# How does this antibody Fv sit on the Thalassavirus YopX-domain protein, and which mutations suit the site?

The target is a YopX protein domain-containing protein from Thalassavirus; the sequence here may be only one domain of it.

Target sequence: MKNFECVITSTQPDKYGNVITKEALEKFVGQSKHVYNSFDFSKPPVGMVQHTEIKGDMLIGRGTICDEFLEINDAFFVAPSFLIIKEGEENGHSVYEELEVMDYGLVLDHSDECATPIKEIK

The binder is an antibody Fv, with a heavy chain (HC) and a light chain (LC). Numbering runs sequentially along each chain shown, not by an antibody scheme.

Starting design, HC then LC: VH: EVQLVQSGAEVKKPGASVKVSCKASGFTITSYYIHWVRQRPGQGLEWIGWIYAKRGRTMFDPKFQGKARITVDASISTAYLELSRLRSDDTAVYYCSRGLSNYWGQGTLVTVSS VL: AVVMTQTPLSLPVTLGQPASISCKSSQSLPVSGGGIGLNWFQQRPGQSPKRLIYLVSRRASGVPDRFSGSGSGTDFTLKISRVEAEDLGVYYCWQGQSDPVTFGQGTKLEIK

The predicted pose of the binder on its target:
Amino acid sequence: MKNFECVITSTQPDKYGNVITKEALEKFVGQSKHVYNSFDFSKPPVGMVQHTEIKGDMLIGRGTICDEFLEINDAFFVAPSFLIIKEGEENGHSVYEELEVMDYGLVLDHSDECATPIKEIK
Amino acid sequence: EVQLVQSGAEVKKPGASVKVSCKASGFTITSYYIHWVRQRPGQGLEWIGWIYAKRGRTMFDPKFQGKARITVDASISTAYLELSRLRSDDTAVYYCSRGLSNYWGQGTLVTVSS
Amino acid sequence: AVVMTQTPLSLPVTLGQPASISCKSSQSLPVSGGGIGLNWFQQRPGQSPKRLIYLVSRRASGVPDRFSGSGSGTDFTLKISRVEAEDLGVYYCWQGQSDPVTFGQGTKLEIK
């Protein structure tokens, strides 16, 4: 297991125009959750997001991940899994106003352009 | 009001190129992904690619790589799809969409025939 | 790329009766947020596609509750509890979890 950091997601519109409000994104702060490869919850987790904070409109995550996922630079992203508690619609796309954080997925493609790949930290 | 208005129908010969426009109003075109999708006569939807002009990024289905080019001119709030080396099986209605949401252009028929 | 396979491709129906459409993906798709997962479009004749279902089971705004989506992993289903005339058209499942975006072949819902 190695330590990682990344931008998990943001309040910017994703590839499909969906938006997480800042208020909804704040629900991710202070929660530790497992990371599952490709959102496959039928298999053991491959890591954990242990610390979260918001910087501007971005959710920053830090935690631990299996070593092999850090061997290829800039390959993997951490994306959130959540239940939608409250949702609106604005300009023909979903606006997630309140979420319950479930776990995280390790993915090769992230729908939020502001997300960054996992990077090893000390 | 969010709108996407596309250029008119085109008739082309095999080997030619076509450039379809998609003019956006009611939103900042560079802040959203603009997708291009085609639908050949009597057939299903085929995704071509997207552009995210704020970051200068594009992505294409492999079968359109090197055939399609997607650009945005932010000064006139307009996205473009350019297809090169047209074949008869490129005959289709071409759509632009903001995020594959409920906001779609009206479609542009491109007919490729000898 | 993720292959989306719909069955049937043509679905003759009697108005007022239920309808069911199957979609299988070549890779597992999420059933909760974090990506767009498995989605359904409705395309009425001569119109652009419209959002119907997203994240497997969530109805888009304005979609009647006679439409429901279900499934997990690689197997997904769209159901219409009582088909109405306005429901006639083509239904596409699609995934946006991984680039490229991929669509099923479409299922044409038409009168028997």
């Amino acid at each position: 297991m190695k330590n990682f950091e990344c931008v998990i997601t943001s309040t910017q519109p994703d590839k499909y125009g969906n938006v997480i409000t800042k208020e909804a994104l704040e629900k991710f702060v202070g929660q530790s959750k497992h990371v599952y490869n490709s959102f496959d919850f039928s298999k053991p987790p491959v890591g954990m997001v242990q610390h979260t904070e918001i910087k501007g409109d971005m959710l920053i995550g830090r935690g631990t991940i299996c070593d092999e996922f850090l061997e290829i630079n800039d390959a993997f992203f951490v994306a959130p899994s959540f239940l939608i508690i409250k949702e609106g619609e604005e300009n023909g796309h979903s606006v997630y106003e309140e979420l319950e954080v479930m776990d995280y997925g390790l993915v090769l493609d992230h729908s939020d352009e502001c997300a960054t790949p996992i990077k090893e930290i000390k | 009001e969010v709108q996407l208005v596309q250029s008119g129908a085109e008739v082309k010969k095999p080997g030619a190129s076509v450039k379809v426009s998609c003019k956006a109003s009611g939103f900042t075109i560079t802040s959203y992904y603009i997708h291009w999708v085609r639908q050949r006569p009597g057939q299903g939807l085929e995704w071509i690619g997207w552009i995210y002009a704020k970051r200068g990024r594009t992505m294409f289905d492999p079968k359109f790589q090197g055939k399609a080019r997607i650009t945005v001119d932010a000064s006139i709030s307009t996205a473009y799809l350019e297809l090169s080396r047209l074949r008869s099986d490129d005959t289709a209605v071409y759509y632009c969409s903001r995020g594959l949401s409920n906001y779609w252009g009206q479609g542009t028929l491109v007919t490729v025939s000898s | 790329a993720v292959v989306m396979t719909q069955t049937p491709l043509s679905l003759p129906v009697t108005l007022g009766q239920p309808a069911s459409i199957s979609c299988k993906s070549s890779q597992s798709l999420p059933v909760s947020g974090g990506g767009i997962g498995l989605n359904w479009f409705q395309q009425r004749p001569g119109q652009s596609p419209k959002r119907l279902i997203y994240l497997v089971s969530r109805r888009a705004s304005g979609v009647p509750d006679r439409f429901s989506g279900s499934g997990s992993g690689t197997d997904f289903t769209l159901k219409i509890s009582r088909v109405e005339a306005e429901d006639l058209g083509v239904y596409y499942c699609w995934q946006g979890q991984s680039d490229p975006v991929t669509f099923g072949q479409g299922t044409k819902l038409e009168i028997k």

Every structure below, and every gain, loss or null result, is a computed estimate, not a measurement.

In the starting model, the HC covers the target's loop around Lys15 and Tyr16, the turn at Asn91 and Gly92, and Glu113. HC Tyr33 and Trp50 lie against Lys15, while HC Arg57 forms a salt bridge with Glu113. The LC runs along the strands from Pro80 to Glu89: Gly33 and Gly34 pair with the target backbone, and Arg58 forms a salt bridge with Glu87. Both chains touch Tyr16. The site therefore mixes aromatic surface with several acidic residues. Each candidate below is compared with the best design so far, the parent.

## LC glycine in place of Tyr54 and Ser61

With glycine in place of framework Tyr54 and of Ser61 in CDR-L2, predicted binding is weaker, and the parent stays. In the parent, Tyr54 lies against Glu87 and hydrogen-bonds to it, while Ser61 hydrogen-bonds to Glu89. Glycine has no side chain to replace either contact. LC Pro30 also leaves Phe39, although LC Arg51 gains a bond to the backbone of Tyr16. The likely cost is lost polar contact with the two glutamates, but the mutations can't be separated.

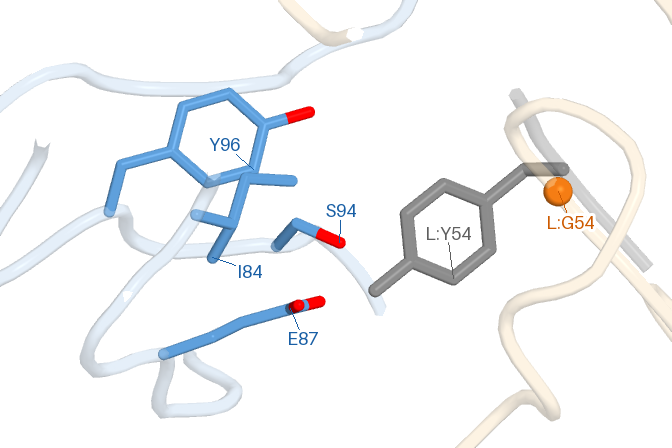
LC glycine in place of Tyr54, with the old side chain in gray, the new residue in orange and target residues Ile84, Glu87, Ser94 and Tyr96 in blue. In every panel, a dashed line is a polar contact in that particular model; some don't hold up in repeat predictions, and the text doesn't count them.

## HC glutamine in place of Arg98

Glutamine in place of Arg98, in CDR-H3, is predicted to be helpful, and this candidate becomes the parent. The arginine hydrogen-bonds to the backbone of target Asn91. The glutamine turns to His93 instead, resting against it and hydrogen-bonding to it. A neutral polar side chain plausibly suits this spot better than a full positive charge.

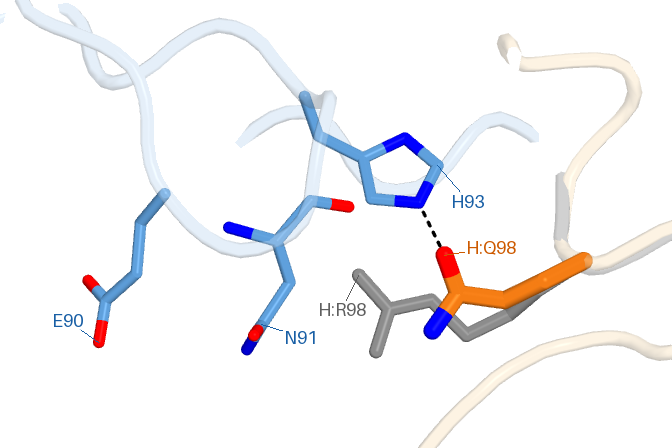
HC glutamine in place of Arg98, shown with target residues Glu90, Asn91 and His93.

## HC serine in place of Gly99 and threonine in place of Ser101

These two CDR-H3 mutations go in together, and the candidate is predicted to bind more tightly, so it is the new parent. Gly99 only grazes the target, whereas Ser99 settles against Tyr16. Residue 101 makes slight contact before and after. Nearby, HC Tyr33 gains a hydrogen bond to the backbone of Glu113, and both Tyr33 and Trp50 now lie against that residue. The small added side chains may fill the loop's contact with the target a little better, though neither earns the credit alone.

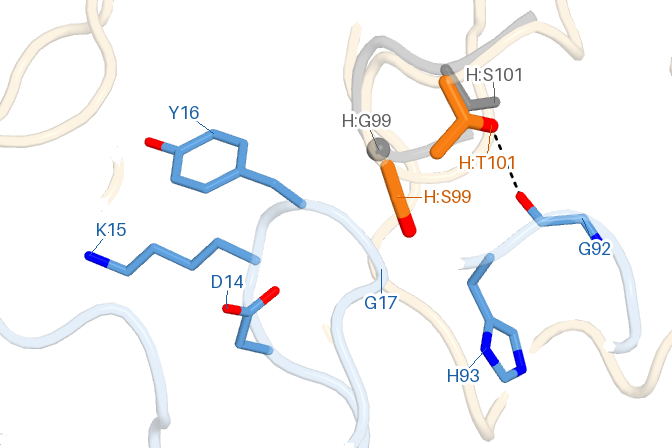
HC serine in place of Gly99 and threonine in place of Ser101, shown with target residues Asp14, Lys15, Tyr16, Gly17, Gly92 and His93.

## HC phenylalanine in place of Tyr103, LC leucine in place of Ile36 and Ser61

This candidate changes one CDR-H3 residue and two LC residues, and the modelled interaction gets much weaker. The parent is kept. There, HC Tyr103 rests on Gly92, LC Ile36 touches Tyr16 and Ser111, and LC Ser61 hydrogen-bonds to Glu89. The candidate's own binding arrangement can't be modelled reliably, so its contacts explain nothing. Greasy leucine facing Glu89 is one plausible problem among three changes.

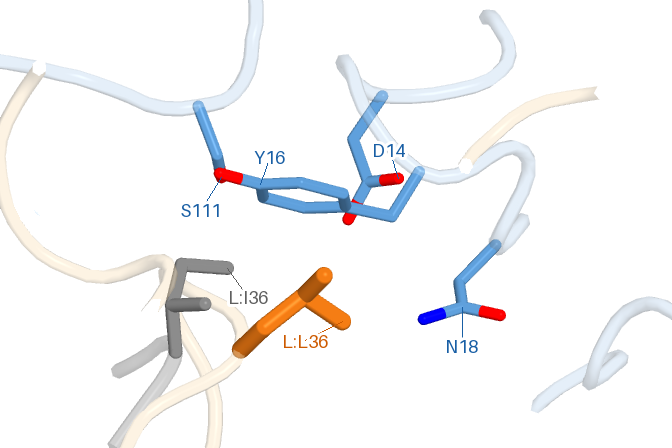
LC leucine in place of Ile36, shown with target residues Asp14, Tyr16, Asn18 and Ser111.

## LC tyrosine in place of Ser32

Tyrosine in place of Ser32, in CDR-L1, is predicted to be very harmful, and the parent stays. The serine hydrogen-bonds to target Ser81; the tyrosine finds no lasting partner. Across the interface, HC Trp50 loses Glu113, and HC Tyr33 trades its bond to that residue's backbone for another bond to the same residue. As this mutation stands alone, the drop belongs to it, probably because a bulky ring doesn't fit where a small serine does.

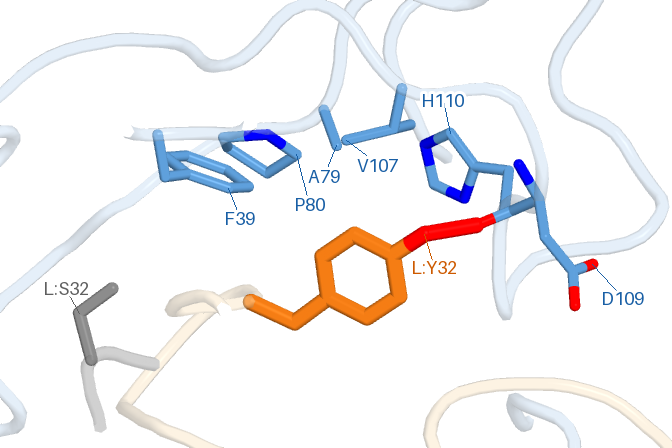
LC tyrosine in place of Ser32, with the old binder laid onto the new pose and target residues Phe39, Ala79, Pro80, Val107, Asp109 and His110 drawn.

## LC leucine in place of Ile36 and arginine in place of Ser61

With leucine at LC 36 and arginine at LC 61, predicted binding is far weaker, and the parent is unchanged. On paper, Arg61 looks attractive: it replaces serine's hydrogen bond to Glu89 with a salt bridge. Leu36 keeps Tyr16 but loses Ser111, and HC Tyr33 and Trp50 both come away from Glu113. The new charge pair evidently doesn't make up for the rest, and the contacts don't show which mutation does the damage.

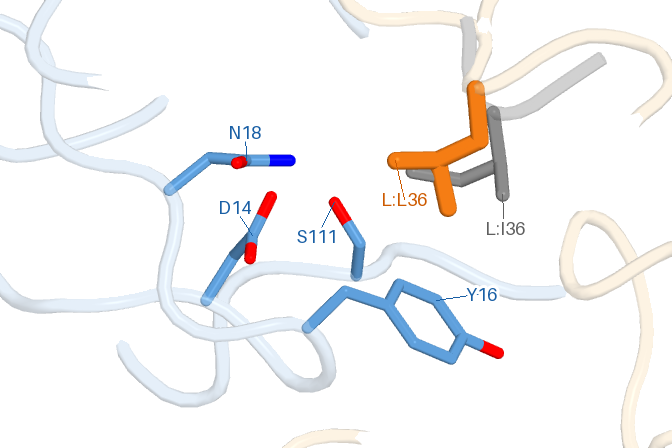
LC leucine in place of Ile36, shown with target residues Asp14, Tyr16, Asn18 and Ser111.

## LC lysine in place of Gly37

Lysine in place of Gly37, in CDR-L1, is predicted to bind much more weakly, so the parent stays. The glycine has no steady target contact, and the lysine gains a hydrogen bond to Ser111. Around it, however, Ile36 loses both Tyr16 and Ser111, and Ser32 gives up Ser81 for Phe39. Gly33 does add a backbone pairing with Pro80. The inference is that one polar contact doesn't repay the disturbed neighbors.

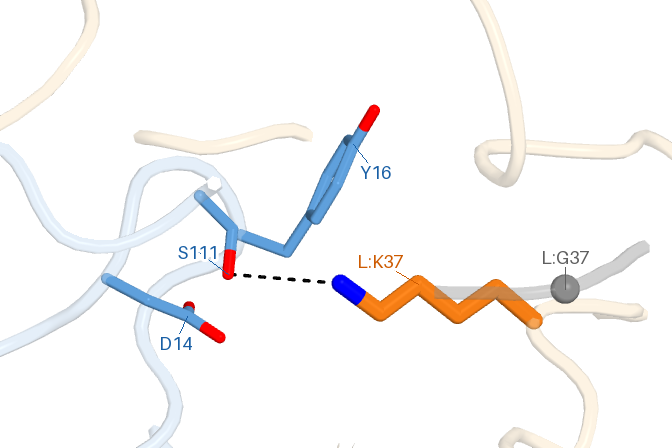
LC lysine in place of Gly37, shown with target residues Asp14, Tyr16 and Ser111.

## HC aspartate in place of Tyr32, LC lysine in place of Gly37 and Tyr54

This candidate puts aspartate in CDR-H1 and lysine at two LC positions. The modelled interaction gets stronger, and it becomes the parent. HC Asp32 keeps the hydrogen bond to His93 but gives up Pro13. LC Lys54 replaces tyrosine's hydrogen bond to Glu87 with a salt bridge and adds a bond to Ser94. LC Lys37 again reaches Ser111, and Ser32 again moves from Ser81 to Phe39.

Lys37 alone is predicted to be very harmful in the same parent, so the other two mutations, singly or together, must outweigh it here. Opposite charge at Glu87 is a plausible contributor.

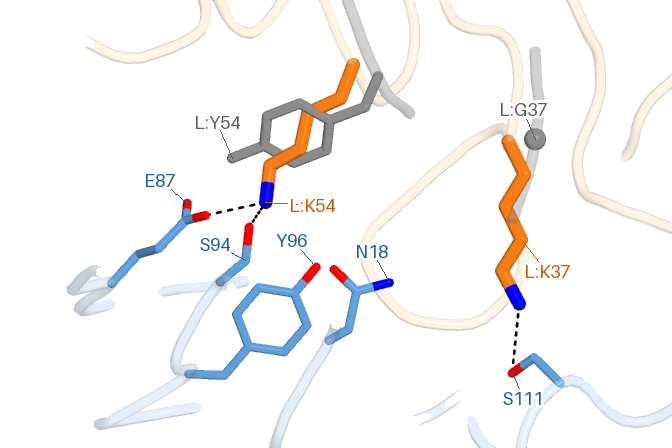
LC lysine in place of Tyr54 and of Gly37, shown with target residues Asn18, Glu87, Ser94, Tyr96 and Ser111.

## HC tryptophan in place of Tyr52, LC glutamate in place of Ser32 and histidine in place of Gly34

The three mutations together are predicted to be harmful, and the parent stays. HC Trp52 touches Glu113 and Cys114 just as the tyrosine does, and LC Glu32 stays on Phe39. LC His34 makes new contacts with Phe82, Ile84 and Tyr96, where glycine only brushes the strand. Meanwhile LC Gly33 loses its backbone pairing with Pro80, and HC Arg55 loses its bond to the Glu113 backbone. Side-chain bulk in the glycine pair may disturb that pairing, but the blame can't be assigned.

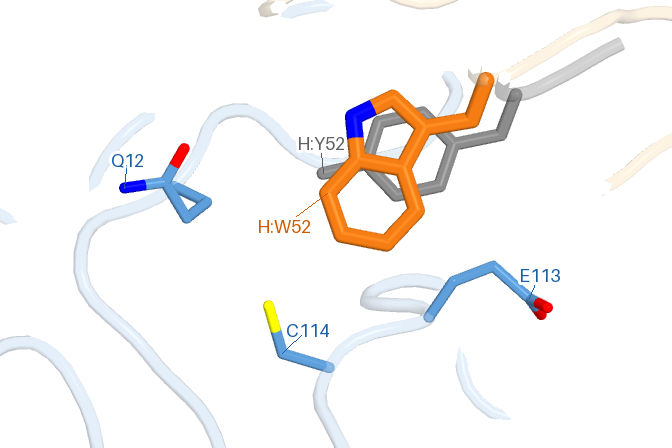
HC tryptophan in place of Tyr52, shown with target residues Gln12, Glu113 and Cys114.

## HC serine in place of Thr101

Serine in place of Thr101, in CDR-H3, is predicted to be harmless: binding comes out about the same, and the parent is kept. Both residues rest on Gly92. They are small and carry a hydroxyl, so the near-tie is unsurprising. A new bond from LC Lys54 to Tyr96 doesn't change the result.

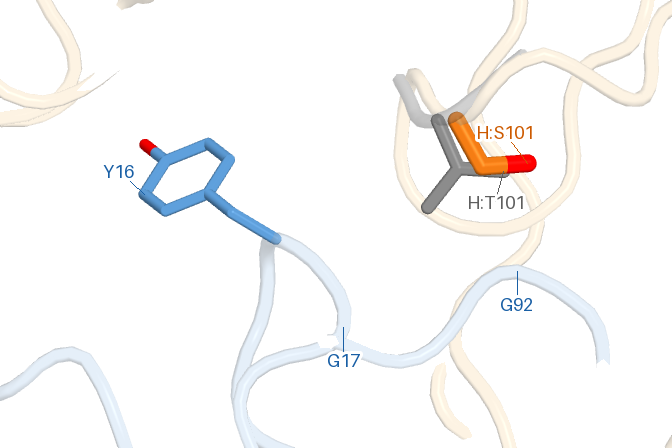
HC serine in place of Thr101, shown with target residues Tyr16, Gly17 and Gly92.

## LC asparagine in place of Ser61

With asparagine in place of Ser61, in CDR-L2, predicted binding is essentially unchanged, and the parent stays. In this parent the serine only skims Glu89, while the asparagine hydrogen-bonds to it. That this brings no predicted gain suggests the contact adds little here.

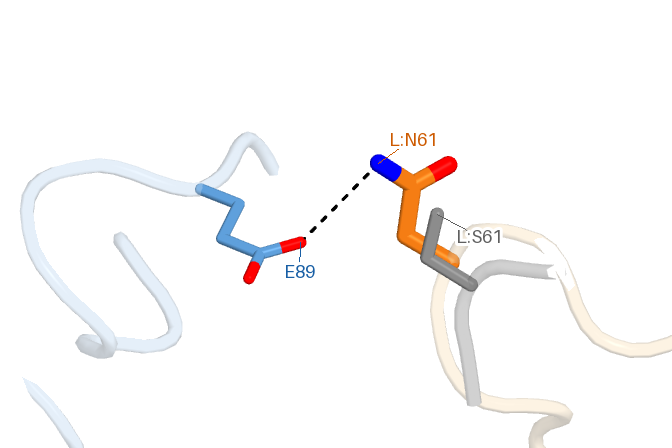
LC asparagine in place of Ser61, shown with target residue Glu89.

## HC glycine in place of Ser99 and LC tyrosine in place of Ser32

This pair is predicted to bind more weakly, and the parent remains. HC Gly99 loses the serine's firm contact with Tyr16. LC Tyr32 does find partners this time, lying against Phe39 and Val107 and hydrogen-bonding to the backbone of Asp109. LC Arg51 swaps its bond to the Tyr16 backbone for a salt bridge with Glu89. Tyrosine at LC 32 is also predicted to be harmful alone in an earlier parent, so its size may again be a burden, but the glycine could contribute.

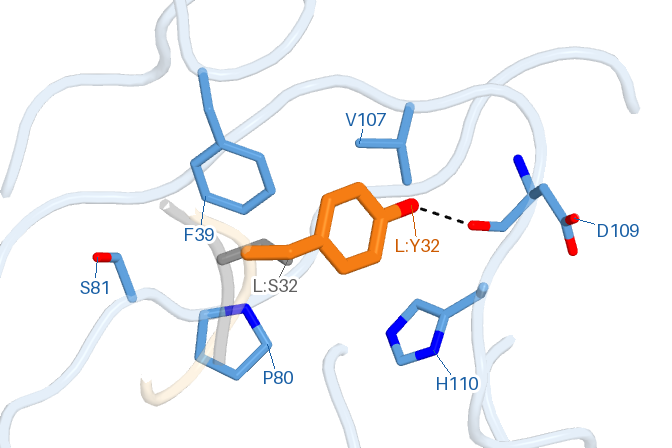
LC tyrosine in place of Ser32, shown with target residues Phe39, Pro80, Ser81, Val107, Asp109 and His110.

## HC isoleucine in place of Tyr33 and LC alanine in place of Gly33

With these two CDR1 mutations, the modelled interaction gets weaker, and the parent stays. HC Tyr33 touches Asp14, Lys15 and Glu113 and bonds to the Glu113 backbone; isoleucine keeps only Lys15. LC Ala33 loses the glycine's backbone pairing with Pro80 and Phe82, though Gly34 picks up Phe82. Isoleucine can't hydrogen-bond through its side chain, which probably hurts, but the alanine may hurt too.

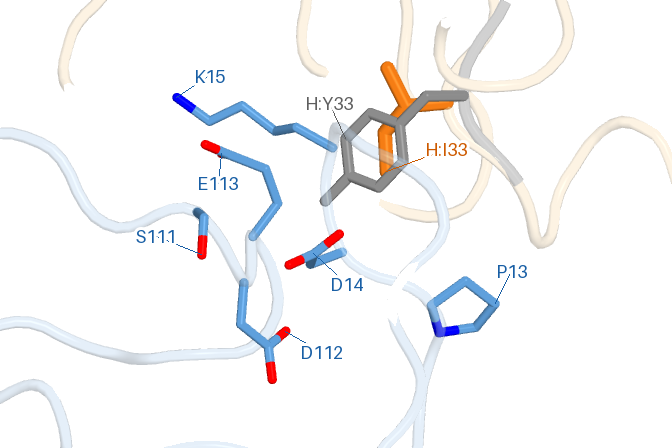
HC isoleucine in place of Tyr33, shown with target residues Pro13, Asp14, Lys15, Ser111, Asp112 and Glu113.

## LC arginine in place of Lys54

Arginine in place of framework Lys54 leaves predicted binding about level, so the parent is kept. Both side chains form a salt bridge with Glu87 and a hydrogen bond to Ser94; arginine adds Tyr96. The shared positive charge is probably what counts.

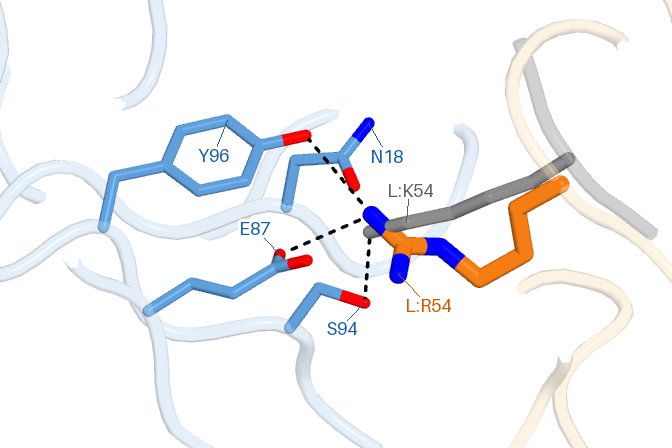
LC arginine in place of Lys54, shown with target residues Asn18, Glu87, Ser94 and Tyr96.

## HC asparagine in place of Gly26 and aspartate in place of Tyr33

This CDR-H1 pair is predicted to be harmful, and the parent stays. Asn26 gains no steady contact, where glycine just touches Asn91. Asp33 stays near Lys15 but loses Asp14 and the bond to the Glu113 backbone. It also places a negative charge close to Glu113, and that repulsion is a plausible reason for the loss.

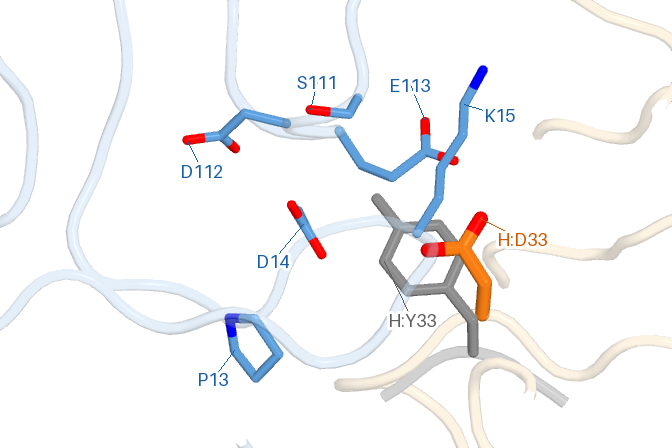
HC aspartate in place of Tyr33, shown with target residues Pro13, Asp14, Lys15, Ser111, Asp112 and Glu113.

## HC serine in place of Arg57, LC isoleucine in place of Arg58 and leucine in place of Trp94

With all three mutations in place, predicted binding is much weaker, and the parent stands. HC Ser57 keeps only a hydrogen bond to Glu113 in place of a salt bridge. LC Ile58 loses the salt bridge with Glu87, and LC Leu94 loses Tyr16. HC Leu100 also leaves Tyr16. Removing two positive charges facing glutamates is a likely cause, though the shares can't be divided.

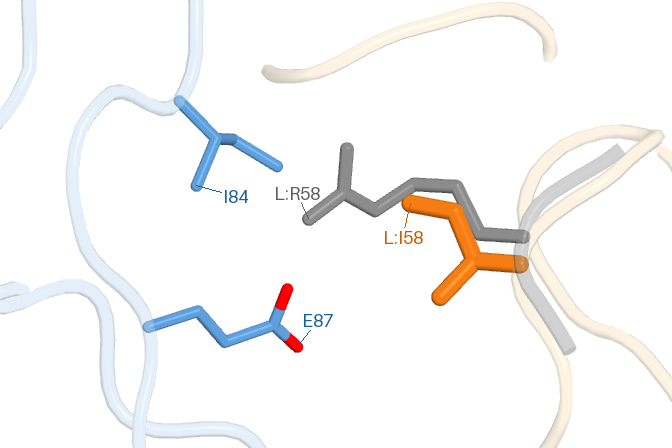
LC isoleucine in place of Arg58, shown with target residues Ile84 and Glu87.

## HC proline in place of Ser99 and LC lysine in place of Gly34

This candidate is predicted to bind far more weakly, and the parent is retained. In the parent, HC Ser99 rests on Tyr16 and LC Gly34 just meets Phe82 and Ile84. The model gives no trustworthy arrangement for the candidate, so the contacts can't explain the drop. Rigid proline and bulky lysine are both plausible culprits.

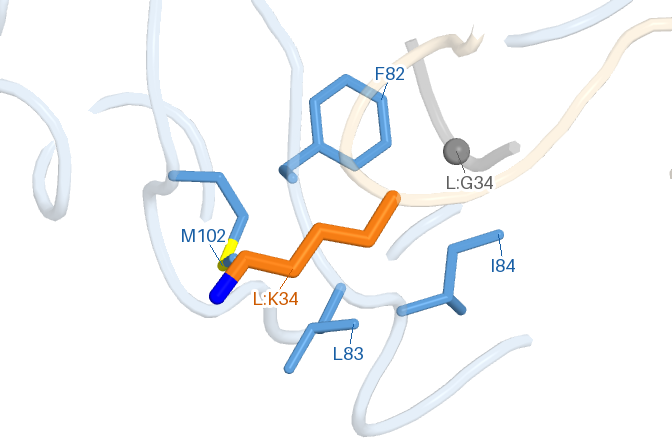
LC lysine in place of Gly34, with the variant laid onto the earlier design's pose and target residues Phe82, Leu83, Ile84 and Met102 drawn.

## The best design and what this target wants

The best design is the parent that carries HC Asp32, Gln98, Ser99 and Thr101 with LC Lys37 and Lys54. It is predicted to bind far more tightly than the starting design.

Final design, HC then LC: VH: EVQLVQSGAEVKKPGASVKVSCKASGFTITSDYIHWVRQRPGQGLEWIGWIYAKRGRTMFDPKFQGKARITVDASISTAYLELSRLRSDDTAVYYCSQSLTNYWGQGTLVTVSS VL: AVVMTQTPLSLPVTLGQPASISCKSSQSLPVSGGGIKLNWFQQRPGQSPKRLIKLVSRRASGVPDRFSGSGSGTDFTLKISRVEAEDLGVYYCWQGQSDPVTFGQGTKLEIK

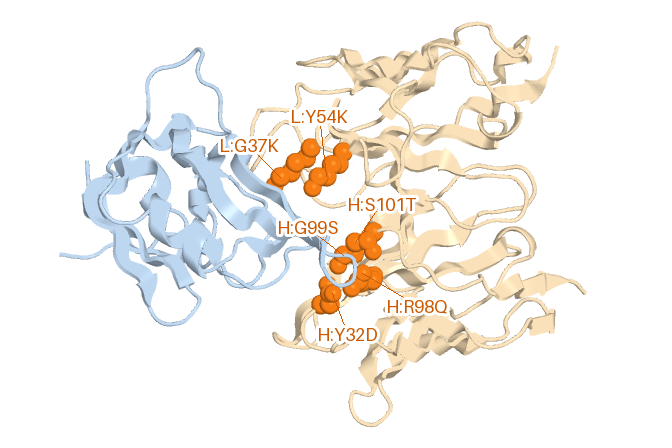
The whole final complex, with the target in pale blue, the binder in pale orange and the side chains that differ from the start as orange spheres.

The predictions favor positive charge facing the target's glutamates. At LC 54, lysine and arginine score alike against Glu87, and glycine appears only in a weaker candidate. HC Arg57 and LC Arg58 look worth keeping for their salt bridges with Glu113 and Glu87, though they were only changed together. Charge isn't a universal fix: arginine at LC 61 came with a large predicted loss, alongside another mutation, while serine and asparagine there are equivalent.

At HC 33, the predictions favor tyrosine, which spans Lys15 and Glu113; isoleucine and aspartate both appear in weaker candidates, each with a partner mutation. In CDR-H3, they favor glutamine at 98 and small hydroxyl residues at 99 and 101. Glycine or proline at 99 appears only in weaker company.

In CDR-L1, keep LC 32 small, since tyrosine alone is predicted to be very harmful. Leaving Gly33 and Gly34 alone is the cautious choice, because every candidate that alters either is weaker, always with other changes present. Lys37 deserves suspicion: it is harmful alone, tolerated in the best design, and never tested there by changing it back to glycine.

Around Tyr16, HC Leu100 and LC Trp94 supply nonpolar and aromatic contact that seems worth preserving, although only the tryptophan was changed, and never by itself.